# Fitting a minibinder to a putative PIN family toxin

This site poses a problem of mixed chemistry. A patch of leucine, isoleucine and phenylalanine side chains lies among acids, lysines and exposed backbone, so a binder must cover a greasy surface while offering partners to the polar groups it takes out of water. The target is a putative PIN family toxin of a Bacillota toxin-antitoxin system, possibly a single domain of it.

Target sequence: MIKAAIDTNILVSALLSPSGSPAKVIDCVLNGNVIMCYDSRIIAEYQEVLVRPKFGFEKKLVRQLIDFILHSGISVVPIPILDAFEDEDDKMFYEVAKTAKAYVVTGNEKHFPSDPIVITPQKFLSVVI

Starting binder: SRLAQLLILLGIAVKEGDSGNMEYVYEALEELRDSDDPDEEEALERMIKRLENADSEDEEVRKLIKKYKKLIEEYLEEVRKRLAQQ

The two are predicted to dock like this:
Amino acid sequence: MIKAAIDTNILVSALLSPSGSPAKVIDCVLNGNVIMCYDSRIIAEYQEVLVRPKFGFEKKLVRQLIDFILHSGISVVPIPILDAFEDEDDKMFYEVAKTAKAYVVTGNEKHFPSDPIVITPQKFLSVVI
Amino acid sequence: SRLAQLLILLGIAVKEGDSGNMEYVYEALEELRDSDDPDEEEALERMIKRLENADSEDEEVRKLIKKYKKLIEEYLEEVRKRLAQQ
């Protein structure tokens, strides 16, 4: 059973196109091959970002996706990481993943520490399949 | 795209046995059927695969999975015929 903290941009990309690696990562979640890990900060970011008017995502879908993540995933009480991040919004994904012994799936590896758990969606699919 | 969103919603609906959202997805696909969206073939193939791999304890949900898989397969065949004529 593979666990992952999934960067918000992966969800955005999966909702924009069915054909890329982000969409295939979400397929693995929906198939039950991957379990999403989250905390309240991550859920708040998903809710805030996915409803932005510029994306035009259907509100019914966003609600259903968030409810699914809450129901099917693992709520984590993370161990704080004391190191400063350039973007503190990225830190929560790394904290959750380290605590849960999960991957961080992101297209922006540069925003995270050099750590084998930080992985691109394309590389992550190689691990899962 | 709208198809990417429907693909994800279908996956959730099937996983949770939500017959209402399965119907919603199918009705939305009917509205898109003549759109010539470049994502049609990929999205429909993924939807069919999702339905093929689906299982449910609820007989009504199993019947809907079978019904919608057949209908989406017919839609995909139409898309492929259209693409072959371009």
């Amino acid at each position: 059973m593979i666990k992952a903290a999934i960067d918000t941009n992966i969800l955005v990309s999966a909702l924009l196109s069915p054909s890329g690696s982000p969409a295939k990562v979400i397929d693995c979640v929906l198939n039950g091959n991957v379990i999403m890990c989250y905390d309240s900060r991550i859920i708040a970011e998903y809710q805030e970002v996915l409803v932005r008017p510029k994306f035009g995502f259907e509100k019914k879908l966003v609600r259903q996706l968030i409810d699914f993540i809450l129901h099917s995933g693992i709520s984590v009480v993370p161990i704080p990481i004391l190191d400063a991040f350039e973007d503190e919004d990225d830190k929560m994904f790394y904290e959750v993943a380290k605590t849960a012994k999960a991957y961080v799936v992101t297209g922006n590896e540069k925003h995270f520490p050099s750590d084998p758990i930080v992985i691109t969606p394309q590389k992550f699919l190689s691990v899962v399949i | 795209s709208r198809l990417a969103q429907l693909l994800i919603l279908l996956g959730i609906a099937v996983k949770e046995g939500d017959s209402g959202n399965m119907e919603y997805v199918y009705e939305a696909l009917e509205e898109l059927r003549d759109s010539d969206d470049p994502d049609e073939e990929e999205a429909l193939e993924r939807m069919i695969k999702r339905l093929e791999n689906a299982d449910s304890e609820d007989e009504e949900v199993r019947k809907l999975i079978k019904k919608y898989k057949k209908l989406i397969e017919e839609y995909l065949e139409e898309v492929r015929k259209r693409l072959a004529q371009q």

All structures and binding effects described here were inferred by computation, not observed.

In the starting design, binder helix 1 lay across the patch, helix 2 met target E58 and K60, and helix 3 ran from target P18 to N31. Mutations always refer to the binder. Each mutant was made from, and compared with, the best design so far, called the parent.

## The polar edges

K15R+E42I was a better predicted binder than the starting design. K15 had only rested against target F68, whereas arginine kept that contact and hydrogen-bonded to the backbone of target V29 and L30. I42, like the glutamate before it, lay against target P18 and S19, but without a charge beside the proline ring. Either change could have helped, even though binder R46 lost a backbone hydrogen bond and approached the like-charged target K24. This mutant became the parent.

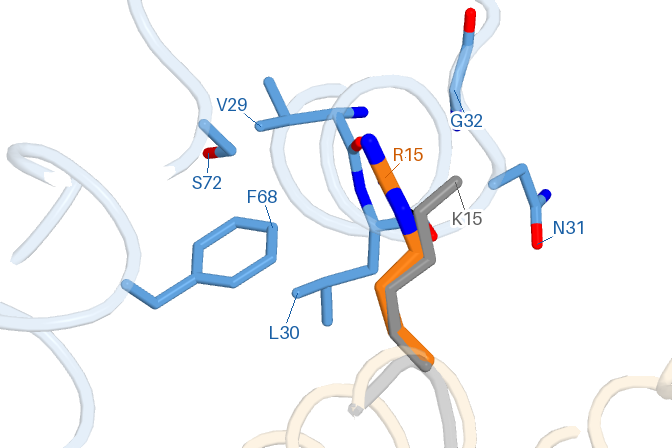
K15R near target V29, L30 and F68, with the old side chain gray, the new one orange and target residues blue. Only one of the repeated predictions is pictured each time, with dashes for its possible hydrogen bonds; some don't hold up in repeat predictions, and the text doesn't count them.

With N21D+R50H, predicted binding was stronger. D21 turned a hydrogen bond with target K60 into a salt bridge and kept another to target Q64. H50 gave up arginine's salt bridge to target D27 and hydrogen bond to N31, but hydrogen-bonded to D27 and lay against it and L30. Pairing an acid with the lysine is a plausible gain, though neither mutation was tested alone. Both were carried forward into the new parent.

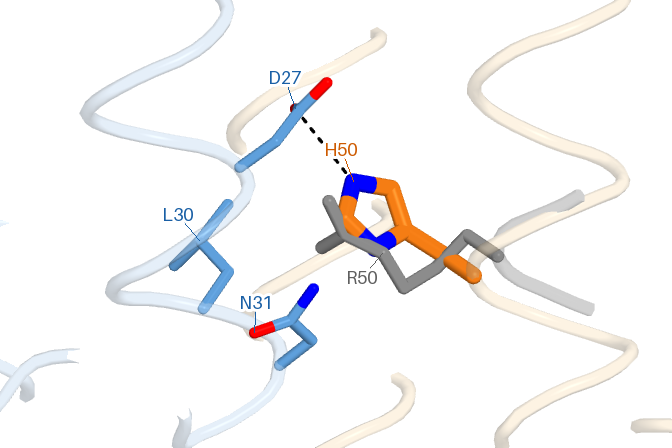
R50H beside target D27, L30 and N31.

R2N+Q5M was predicted to bind much worse. N2 lost the salt bridge to target E58. M5 touched target L15, F57 and L61, but could not replace glutamine's hydrogen bond to the E58 backbone. Extra hydrophobic contact apparently did not repay the loss of these polar anchors.

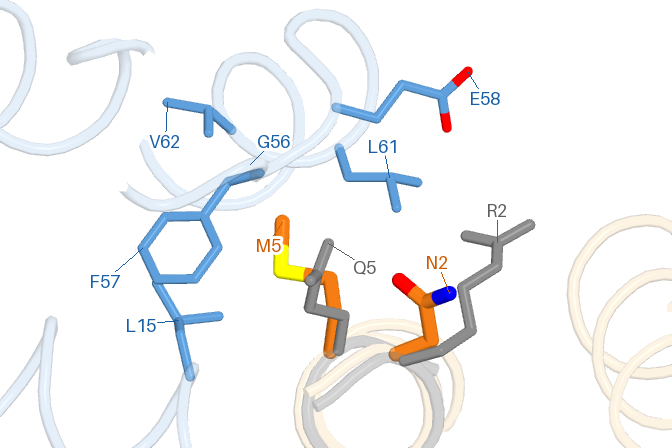
R2N+Q5M near target L15, F57, E58 and L61.

## Helix 3, the rim and positions behind the interface

H50Y+E59P left predicted binding about the same, so the parent stayed. Tyrosine preserved histidine's contacts with target D27 and L30 and also reached N31, suggesting that either polar ring suits this spot. Position 59, in helix 4, had no lasting target contact before or after.

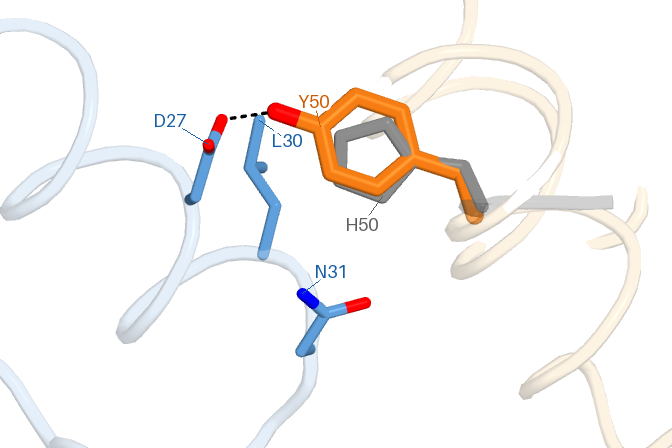
H50Y with target D27, L30 and N31.

R46N+I72Q was a much poorer predicted binder. R46 had hydrogen-bonded to the backbone of target P18, leaned on K24 and formed a salt bridge with D27, while the shorter asparagine only grazed P18 and D27. Binder position 72 lay away from the target, but a polar residue there might have disturbed the binder's own packing. This pair could not separate the two effects.

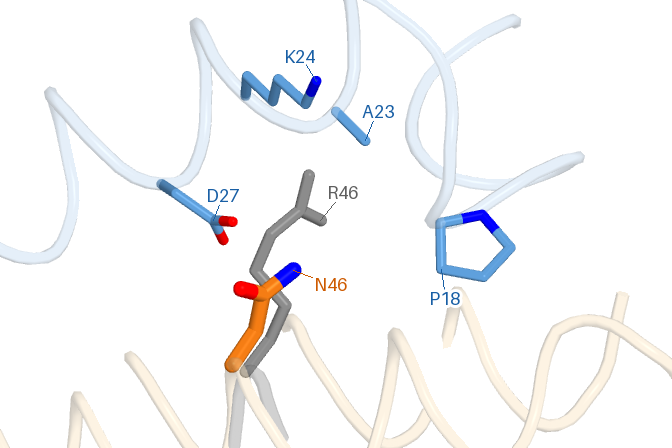
R46N near target P18, K24 and D27.

V25A+S35E made no real difference to predicted binding. Neither position, one in helix 2 and one in a loop, engaged the target in either form, and the parent was kept.

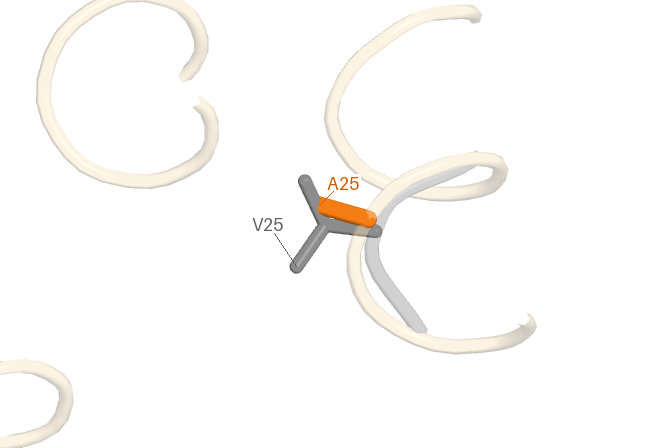
V25A, with no target residue close enough to be drawn.

For H50Y+I72Q, predicted binding was weaker. Y50 again met target D27, L30 and N31, and Q72 again stayed clear of the target. Because tyrosine had been tolerated before, suspicion fell on I72Q, although its contacts offered no explanation.

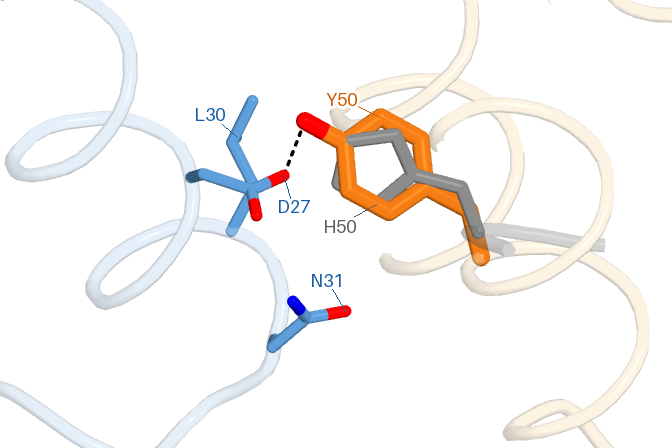
H50Y alongside target D27, L30 and N31.

H50Y+Y75L was predicted to bind about as well as the parent and was not adopted. Y50 made the same contacts, and position 75 in helix 4 remained out of reach of the target. This strengthened the inference that I72Q had been the costly partner.

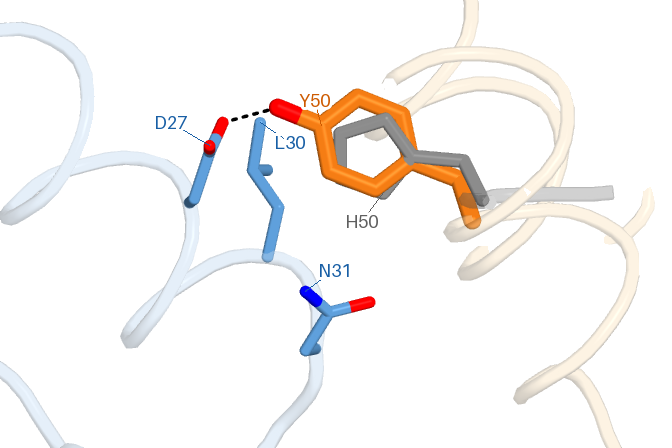
H50Y next to target D27, L30 and N31.

L7A+R46N also left predicted binding essentially unchanged, and the parent stood. L7 in helix 1 had merely brushed target P18 and D27, and alanine lost even that. This time N46 held the hydrogen bond to the P18 backbone, though without the D27 salt bridge. Arginine was therefore dispensable in this setting, and the earlier large drop could not simply be blamed on R46N.

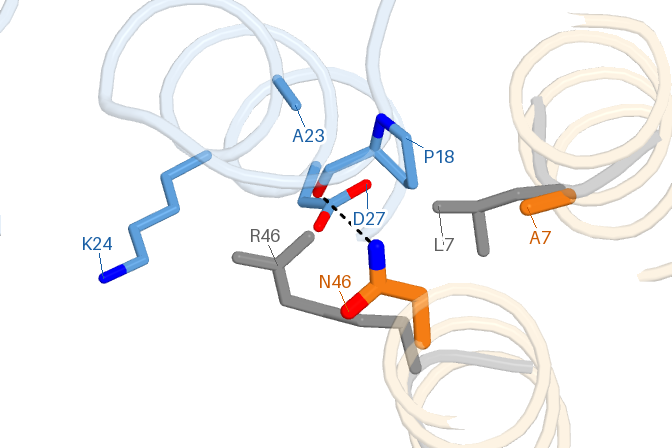
L7A+R46N near target P18, K24 and D27.

R15Q+R46K was predicted to bind far worse. Q15 lost the hydrogen bonds to the backbone of target V29 and L30 and scarcely met F68. K46 retained the links to target P18 and D27 but left K24, and binder H50 lost its hydrogen bond to D27. The weakened hold at position 15 was a likely contributor, though it was not isolated.

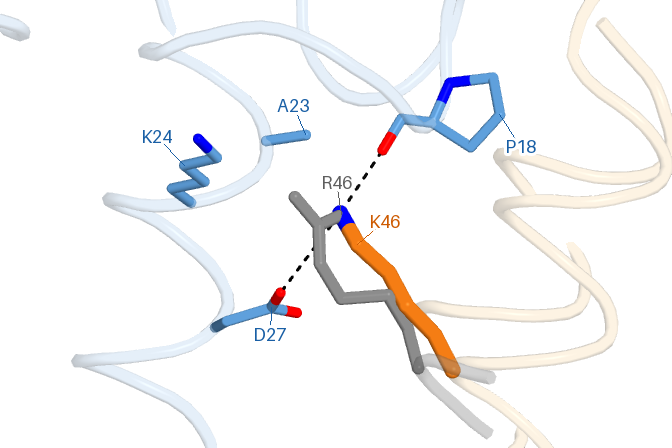
R46K with target P18, K24 and D27.

With R15Y+E16D, predicted binding stayed level, so the parent remained. Y15 also gave up the backbone hydrogen bonds, but lay against target F68 and S72. D16 traded contact with F68 for a hydrogen bond to target H71. Read beside the glutamine mutant, this suggests that covering F68 may matter more than keeping arginine, or that D16 compensated.

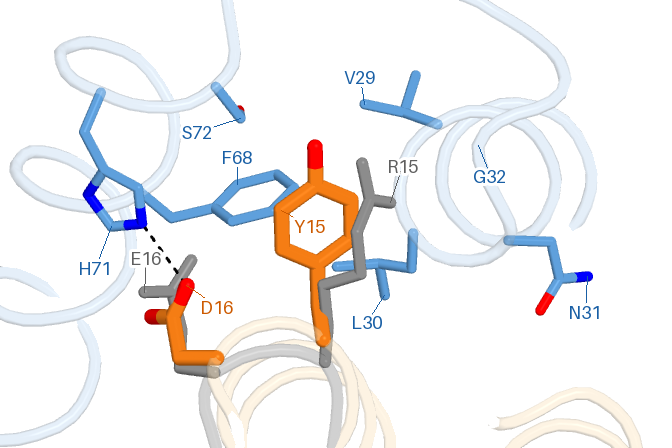
R15Y+E16D near target L30, F68, H71 and S72.

## Helix 1 across the hydrophobic patch

I8F+L9F was a far poorer predicted binder. I8 had nestled among target A14, L15, I26 and L61, whereas phenylalanine lost A14 and L61 and reached L30. F9 kept leucine's contacts with target K60 and Q64 and added L61. The rigid rings probably fitted this surface badly, since binder E16 and Y24 also lost contacts.

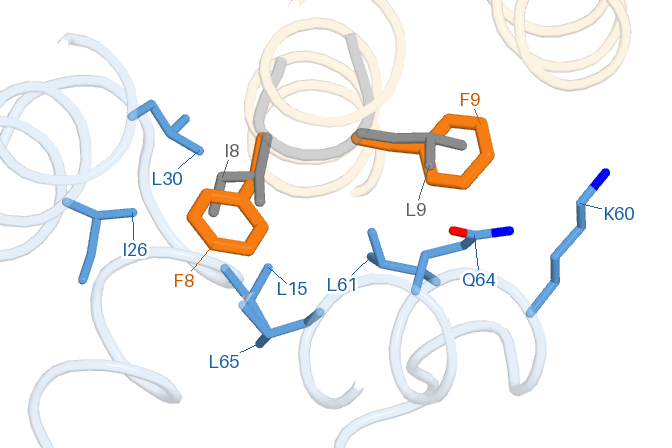
I8F+L9F among target L15, I26, L30, L61 and Q64.

Predicted binding was weaker for Q5Y+L7I. Y5 lay against target E58 and L61 but lost F57 and the hydrogen bond to the E58 backbone. I7 gained firmer contact with target P18, while binder I8 and L9 lost some of their packing. As with methionine, the result suggested that glutamine's amide was hard to replace.

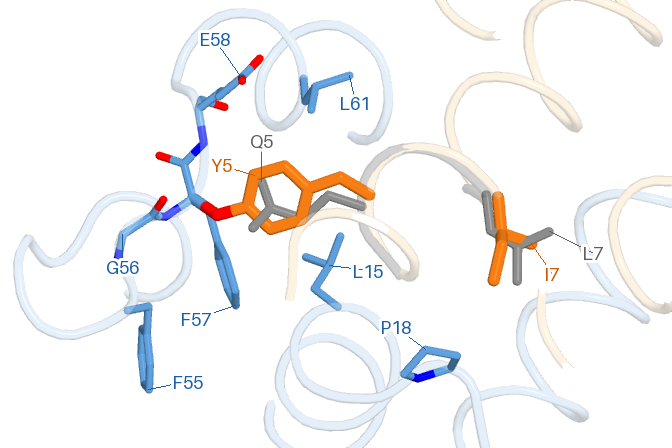
Q5Y+L7I near target P18, F57, E58 and L61.

Q5V+I12M was predicted to bind much worse. The mutant could not be placed reliably on the target, so its contacts could not be read. Valine has no side-chain hydrogen-bond donor, and methionine would reshape the surface that I12 had presented to target Q64, L65 and F68, but either explanation is conjecture.

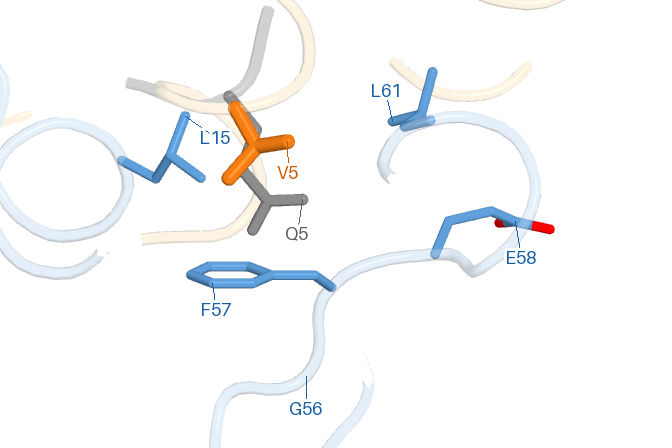
Q5V with target L15, F57, E58 and L61.

For I12K+D21E, predicted binding was much weaker. K12 still touched target Q64 and F68 but lost L65, and brought a charge to a largely hydrophobic spot. The longer E21 kept the salt bridge to target K60 but lost the hydrogen bond to Q64. The cost of taking lysine out of water seems the likelier cause, although both mutations may have contributed.

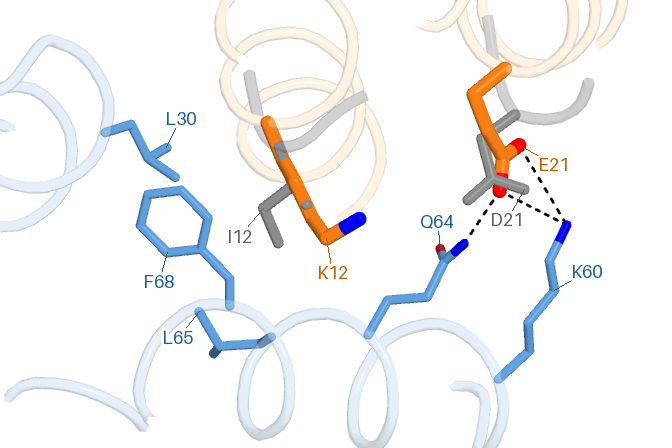
I12K+D21E near target K60, Q64, L65 and F68.

I8M+Y24W was a poorer predicted binder. M8 kept all of isoleucine's partners and added target L65. W24 still lay against target E58 and K60, but lost the hydrogen bond that tyrosine had made to E58. That loss, or the cost of ordering a flexible methionine, may have outweighed the added contact.

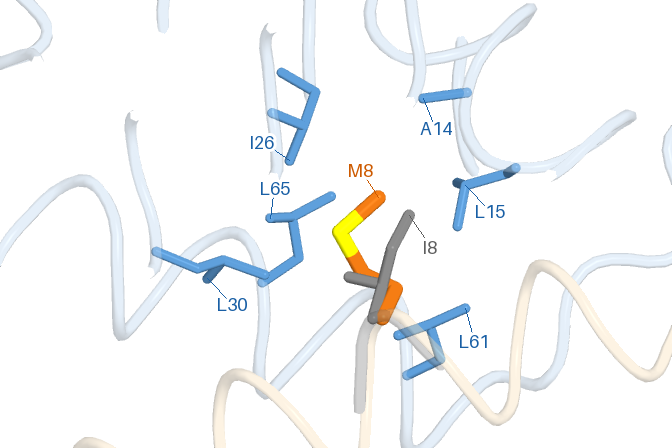
I8M among target A14, L15, I26, L61 and L65.

## The whole interface

The best design was the parent carrying K15R+N21D+E42I+R50H. It was a better predicted binder than the starting design, and its interface was modelled with confidence.

Final binder: SRLAQLLILLGIAVREGDSGDMEYVYEALEELRDSDDPDEEIALERMIKHLENADSEDEEVRKLIKKYKKLIEEYLEEVRKRLAQQ

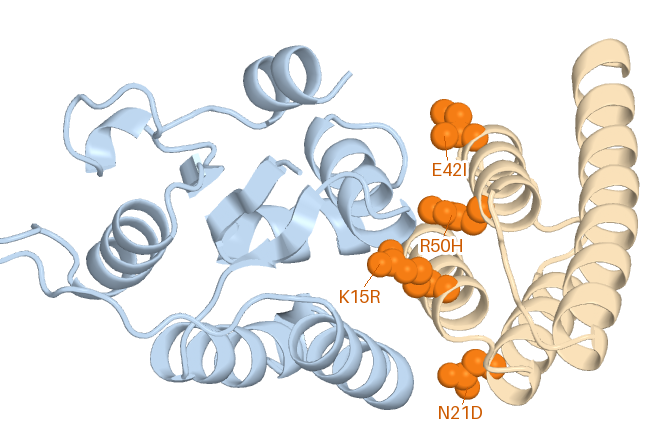
The final complex, with the target pale blue, the binder pale orange and side chains that differ from the start as orange spheres.

Because mutations came in pairs, preferences at single positions remain inferences. At the centre, the predictions favor branched aliphatic side chains on binder helix 1: I8 against target A14, L15, I26 and L61, I12 against target L65 and F68, and L9 alongside. Around target E58 they favor an arginine at binder position 2, a glutamine at 5 for the backbone and a tyrosine hydroxyl at 24, with a short acid at 21 for target K60 and Q64.

Elsewhere the rim appears more forgiving. The predictions favor arginine or tyrosine at binder position 15 over target F68, and histidine or tyrosine at 50 beside target D27 and L30. Near target P18 they favor isoleucine at 42 and a residue at 46 that can hydrogen-bond to the backbone. They argue against aromatic rings at 8 and 9 together, a charge at 12, trading the polar contacts with target E58 for bulk, and making binder I72 polar, even though it lies away from the target.